# Side-chain substitutions in a nanobody against a Fic-like domain protein

The target was a Filamentation induced by cAMP protein Fic-like C-terminal domain-containing protein from Eubacteriales, possibly just one domain of it.

Target sequence: MLSQIDKSLDDISIQVSESDAYISEAIKKLLEVMEYDIPYTSKILMEKLGLKSKEGFRRNYLRPAIDMNLICMTIPDKPNSRNQRYVKV

Starting nanobody (VHH): QVQLQESGGGLVQPGGSLRLSCAASGFTSDIVLSRWYRQAPGEEREFVAFILINNGKTNYADSVKGRFTISRDNGKNTLYLQMNSLKPEDTAVYFCVAITADGERSWGQGTQVTVSS

The two are predicted to dock like this:
């Protein structure tokens, strides 16, 4: 079998997985602070995560989690609405 | 106050179909998303399907993809779960949840689905 080749590909995948795992770790932390069926504001989520940069939160946490269908916007047709909330899927 | 009433559960043979309904009333603001959960005896409640009311976007648990379809009527107050190709492992109490624009959430009482010969 090709298990040694698989381990070499795992090393390359680990570097890509570390980039994906960093995004996945951020998403995991986001999901850990959210309970299902509770709509959260960006401000509350950032407070729970200890984040100060709104753009960093959107780029590294919010957008990736939405793209993966792990959370969703309550007002998806107005992404920048001041009334926007996020719900864990 | 938000009120949800599930219906359509019952006993069905493997490979059969059921359509669950969730009728909603008493909302103070528009429903923005709904979902179905299920819970088998001695197990934790499990996600089944959800729908965003505003744009109709759906998502499903891997265990039901291709077999179950979530939908709603054009009147906005009834959520459906069409369940096809049912298996014994689909046996559970099925609950609907509605979430409103201002953050109210409500649960139904549940409807029993039993898949058995």
């Amino acid at each position: 079998m090709l298990s040694q080749i698989d381990k070499s590909l795992d090393d390359i995948s680990i570097q890509v997985s570390e980039s994906d795992a960093y995004i996945s770790e951020a998403i995991k932390k986001l999901l850990e602070v959210m309970e299902y069926d509770i709509p959260y504001t960006s401000k509350i989520l950032m407070e729970k995560l200890g984040l100060k940069s709104k753009e960093g939160f959107r780029r590294n946490y919010l957008r990736p989690a939405i793209d993966m269908n792990l959370i969703c916007m309550t007002i998806p047709d107005k992404p920048n609405s001041r009334n926007q909330r996020y719900v864990k899927v | 106050q938000v009120q949800l009433q599930e219906s359509g559960g019952g006993l069905v043979q493997p490979g059969g179909s059921l359509r669950l309904s969730c009728a909603a009333s008493g909302f103070t603001s528009d429903i923005v998303l709904s979902r179905w959960y299920r819970q088998a005896p001695g197990e934790e409640r499990e996600f089944v399907a959800f729908i965003l009311i505003n744009n109709g976007k759906t998502n499903y648990a891997d265990s039901v993809k291709g077999r179950f379809t979530i939908s709603r009527d054009n009147g906005k107050n009834t959520l459906y779960l069409q369940m096809n190709s049912l298996k014994p492992e689909d046996t559970a109490v099925y609950f609907c949840v509605a979430i409103t624009a201002d953050g109210e959430r409500s649960w139904g009482q549940g409807t029993q689905v039993t898949v058995s010969s």

Residues are numbered sequentially along each chain, without an antibody scheme. All structures were computer predictions, and all outcomes were calculated from their interfaces rather than measured.

The target site combined strand residues, including C72, V87 and K88, with loop residues such as D37, T74, P76 and V89. Its acidic D37 was surrounded by the nanobody's R35, Y37, I99 and R105. Elsewhere, V32 and L33 of CDR1 rested against target T74 and V87, while F50, L52 and N54 of CDR2 met target V89, C72 and P76, respectively.

Each mutant was compared with the parent sequence, meaning the best design up to that point.

## R35S and L52A

The mutant carrying R35S and L52A scored below the parent sequence and was dropped. R35 had formed a salt bridge with target D37 and a hydrogen bond to the backbone of target K88, while L52 had covered target C72. Both replacements were probably too short to reach those partners, although no reliable pose emerged to confirm this.

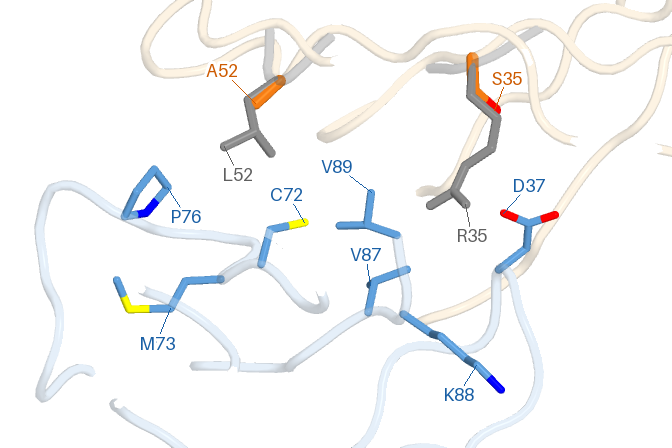
R35S and L52A on the parent's pose near target D37, C72 and K88, with old side chains gray, new ones orange and target residues blue. Here and below, any dashes link polar atoms that lie close in one sampled model; only those that persist from model to model count as bonds in the text.

## V97K and R105I

Together, V97K and R105I in CDR3 were predicted to weaken binding and were rejected. V97 had grazed target D37, and R105 had leaned against it. The mutant's placement was uncertain, but a lysine elsewhere apparently could not stand in for the arginine beside this acid.

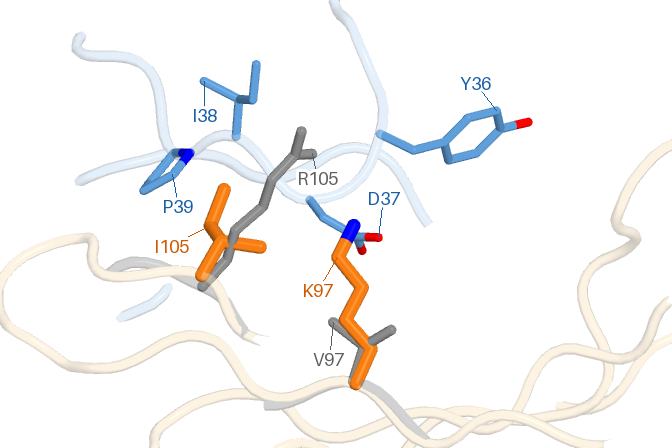
V97K and R105I on the parent's pose near target Y36, D37 and P39.

## N59H and G103P

Combining N59H with G103P left predicted binding about the same, so neither was kept. Histidine lost the asparagine's faint contact with target V89. Proline settled against target P39 and R85, where glycine had only brushed P39. A loss and a gain may have cancelled.

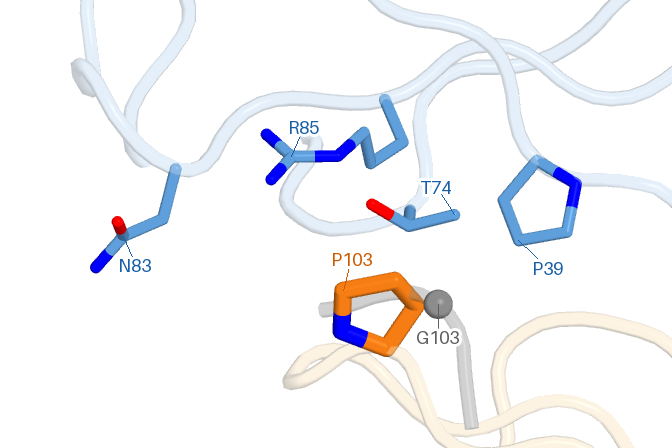
G103P near target P39 and R85, with the parent laid onto the mutant's pose.

## A101E

A101E scored about level with the parent sequence and was not adopted. The CDR3 alanine had no stable partner, and the longer glutamate only skimmed target I75, N83 and R85, without forming a salt bridge.

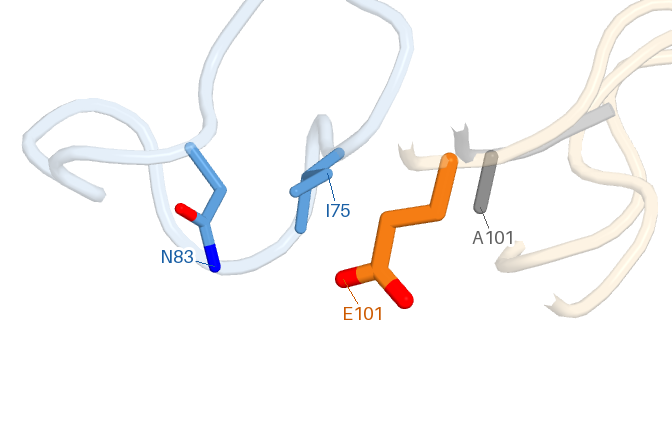
A101E beside target I75 and N83.

## N55Y and N59Y

The CDR2 substitutions N55Y and N59Y were predicted to strengthen binding, and both entered the parent sequence. N55 had made no lasting contact, whereas Y55 lay against target P76 and D77 and hydrogen-bonded to D77. Y59 turned a glancing contact with target V89 into packing against both N69 and V89.

The pose also shifted, bringing nanobody F50 onto target V87 and nanobody L52 onto target T74 and P76. Tyrosine offers a broad ring with a polar tip, which plausibly suited these partly polar loops, though neither substitution was tested alone.

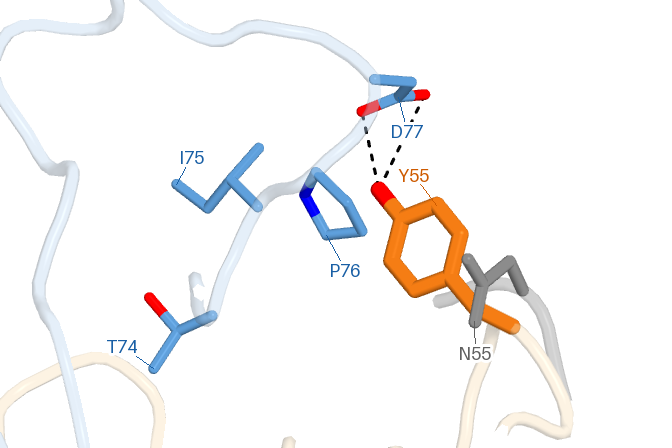
N55Y beside target I75, P76 and D77.

## I99H

I99H was expected to hurt binding severely and was discarded. The CDR3 isoleucine had fitted against target D37 and P39, and with histidine the nanobody could not be placed reliably. This single substitution suggested that the space suited a branched aliphatic group better than a flat, polar ring.

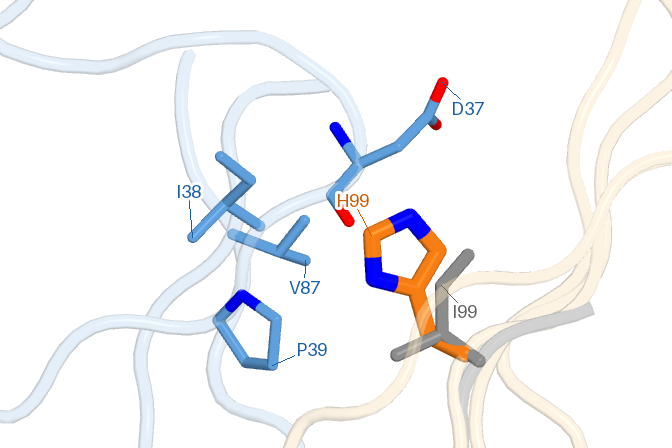
I99H on the parent's pose near target D37, P39 and V87.

## L52A and Y55E

With L52A and Y55E, the mutant scored far below the parent sequence, which was retained. L52 had contacted target T74 and P76, and Y55 had engaged P76 and D77. No dependable pose was found. Alanine probably removed nonpolar surface, and glutamate may have been repelled by target D77.

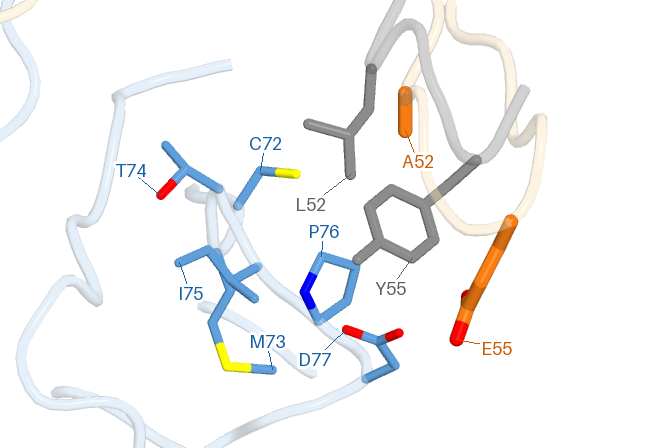
L52A and Y55E on the parent's pose near target T74, P76 and D77.

## R35Y and G103S

Pairing R35Y with G103S made little predicted difference, and the parent sequence stood. Y35 gave up the salt bridge to target D37 and the bond to the K88 backbone, but hydrogen-bonded to D37 and packed against target D37, V87 and V89. S103 pressed more closely on target P39 than glycine had.

In the shifted pose, nanobody R45 gained a salt bridge to target D37, while nanobody Y37 lost its hydrogen bond to that residue. One network around the acid seemed to have replaced another of similar value.

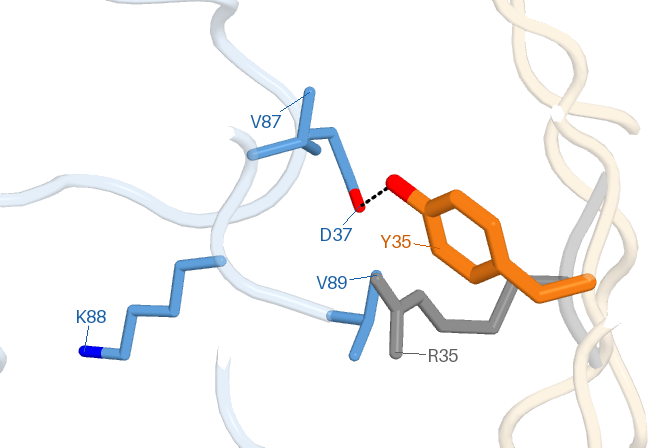
R35Y near target D37, V87 and V89, with the parent laid onto the mutant's pose.

## R35Y and Y55F

R35Y combined with Y55F was predicted to weaken binding greatly and was rejected. The mutant had no trustworthy pose. Phenylalanine lacks the hydroxyl that probably linked Y55 to target D77, and the earlier tolerance of R35Y made that loss a likely cause. However, the earlier mutant also carried G103S, so the comparison was imperfect.

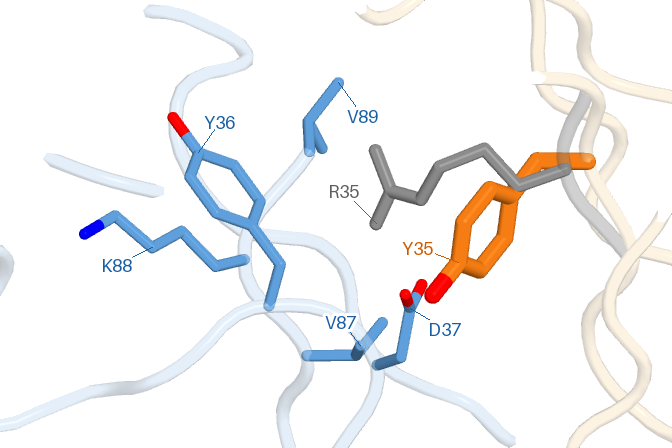
R35Y on the parent's pose near target D37, V87 and K88.

## V32N and R35K

The V32N and R35K mutant scored far below the parent sequence and was set aside. Its binding geometry was unresolved. Asparagine put a polar amide where valine had grazed target T74. Lysine kept the positive charge but lacked arginine's forked end, which may have allowed simultaneous bonds to target D37 and the K88 backbone.

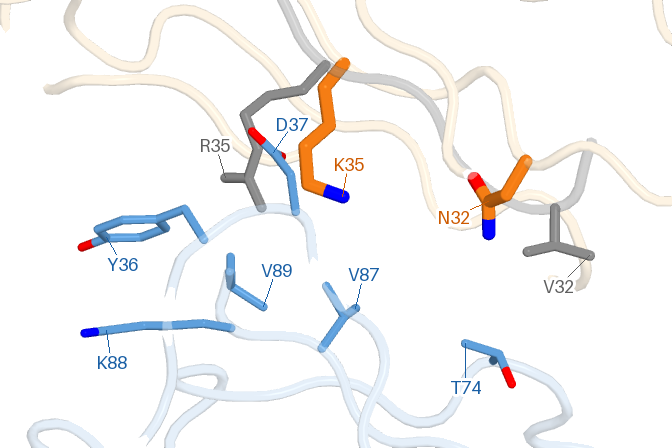
V32N and R35K on the parent's pose near target D37, T74 and K88.

## V32I

V32I was expected to help binding and was carried forward. Valine had scarcely reached target T74, whereas isoleucine packed against it. The extra carbon presumably closed a small gap beside the threonine.

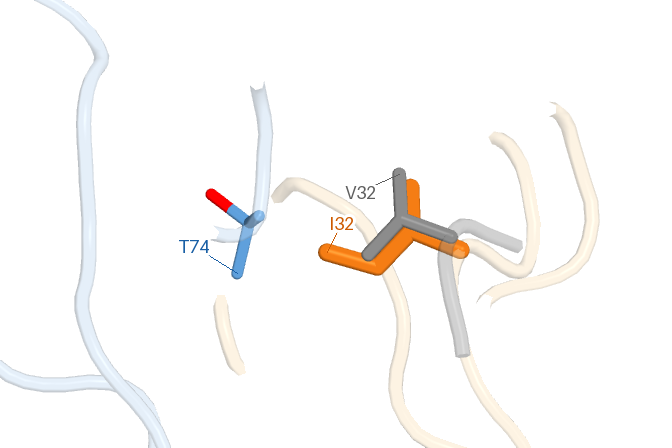
V32I beside target T74.

## R35M and V97A

Introducing R35M and V97A was predicted to weaken binding sharply, so both were dropped. Methionine is long but cannot reproduce arginine's polar bonds to target D37 and K88, and alanine shortened a side chain that had lightly touched D37. The mutant gave no convincing pose, and either substitution could have contributed.

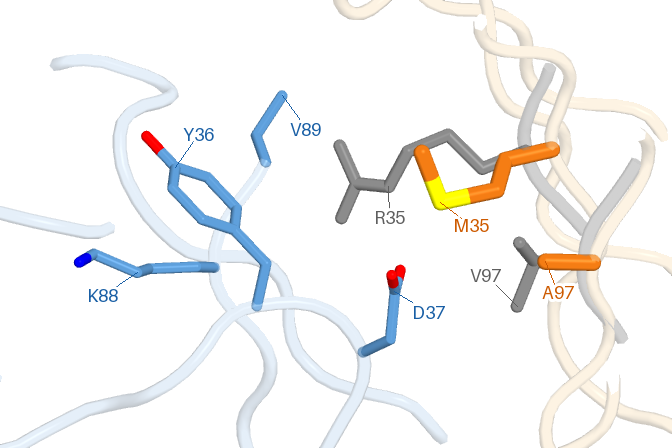
R35M and V97A on the parent's pose near target D37 and K88.

## L33F and I99V

The mutant with L33F and I99V scored above the parent sequence and replaced it. F33 kept leucine's contact with target V87 and also reached D37, while V99 preserved isoleucine's contacts with target D37 and P39. Nanobody R35 gained packing against D37, and nanobody F50 left target V89. The larger ring may have supplied the gain, or the smaller valine may have made room for it.

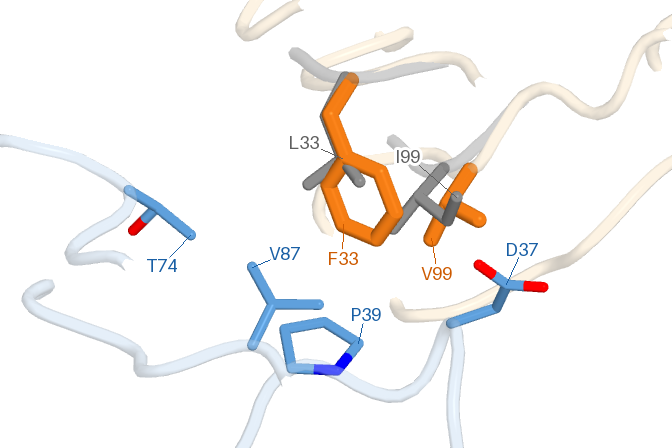
L33F and I99V near target D37, P39 and V87.

## S34M and G103P

S34M together with G103P was predicted to strengthen binding, and both were kept. Neither serine nor methionine at position 34 held a target contact, but P103 rested on target P39, which glycine had only brushed. Packing against target D37 was gained by nanobody Y37 and lost by R35. Proline may have added nonpolar contact and stiffened CDR3, but it had brought no net gain alongside N59H, and M34 could have acted indirectly.

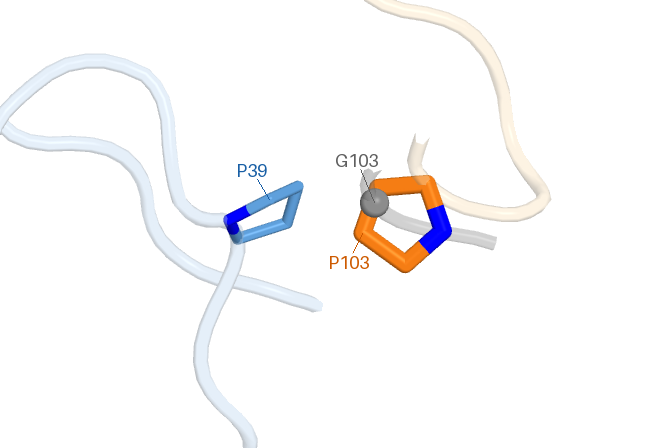
G103P beside target P39.

## G56D and A101E

G56D with A101E was expected neither to help nor to hurt, and the pair was not retained. Neither position engaged the target steadily, before or after. Nanobody R105 exchanged its salt bridge with target D37 for a hydrogen bond to the backbone of target Y36.

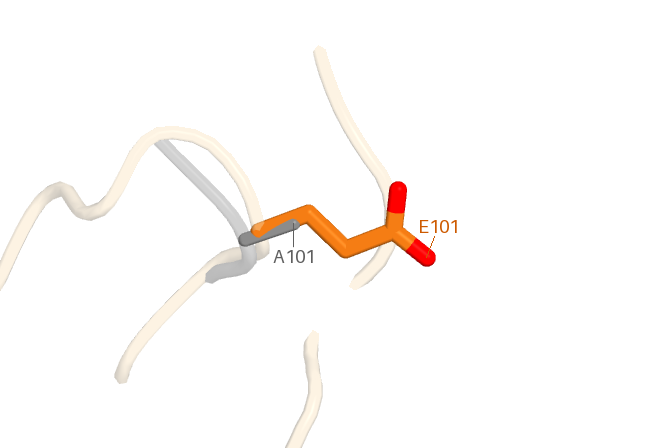
A101E, with no target residue close enough to draw.

## K57Q

K57Q scored about the same as the parent sequence, which stayed unchanged. Glutamine reached target P76, whereas lysine had no consistent partner. The added contact brought no evident benefit, perhaps because nanobody L52 and Y55 already covered that proline.

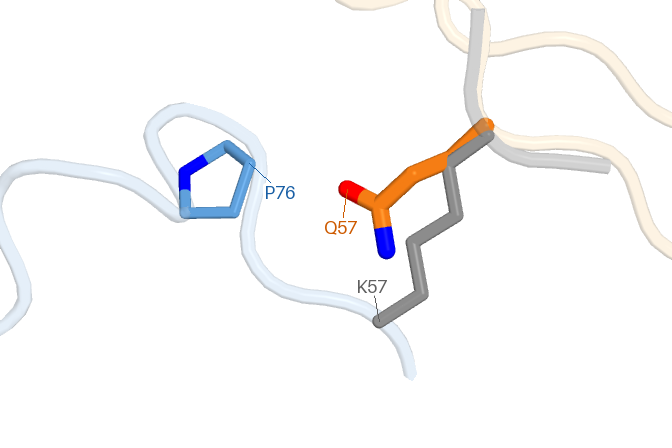
K57Q beside target P76.

## The resulting design and what the target favored

The best design carried V32I, L33F, S34M, N55Y, N59Y, I99V and G103P. It scored far above the starting nanobody, and its interface was predicted with confidence.

Final nanobody: QVQLQESGGGLVQPGGSLRLSCAASGFTSDIIFMRWYRQAPGEEREFVAFILINYGKTYYADSVKGRFTISRDNGKNTLYLQMNSLKPEDTAVYFCVAVTADPERSWGQGTQVTVSS

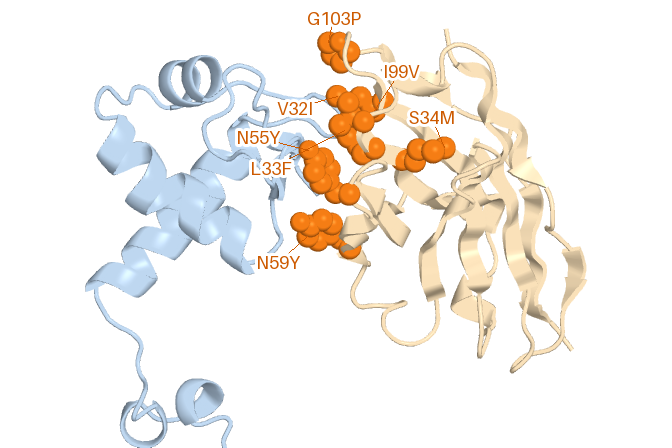
The whole final complex, with the target pale blue, the nanobody pale orange and side chains that differ from the start as orange spheres.

The predictions favored a polar network around target D37, with salt bridges from nanobody R35 and R105 and a hydrogen bond from framework Y37. Tyrosine at nanobody position 35 was tolerated in one combination, so a charge there was not always required. In CDR2, they favored Y55 against target I75, P76 and D77, with a hydrogen bond to D77, and Y59 against target N69, C72 and V89.

Nonpolar nanobody side chains completed the modelled interface: I32 and L52 at target T74, F33 at V87, F47 at V89, F50 at C72, and V99 and P103 at P39. The predictions disfavored histidine at nanobody position 99. With less certainty, because the substitutions came in pairs, they also argued against serine, lysine or methionine at 35, asparagine at 32, alanine at 52, and replacing Y55, V97 or R105.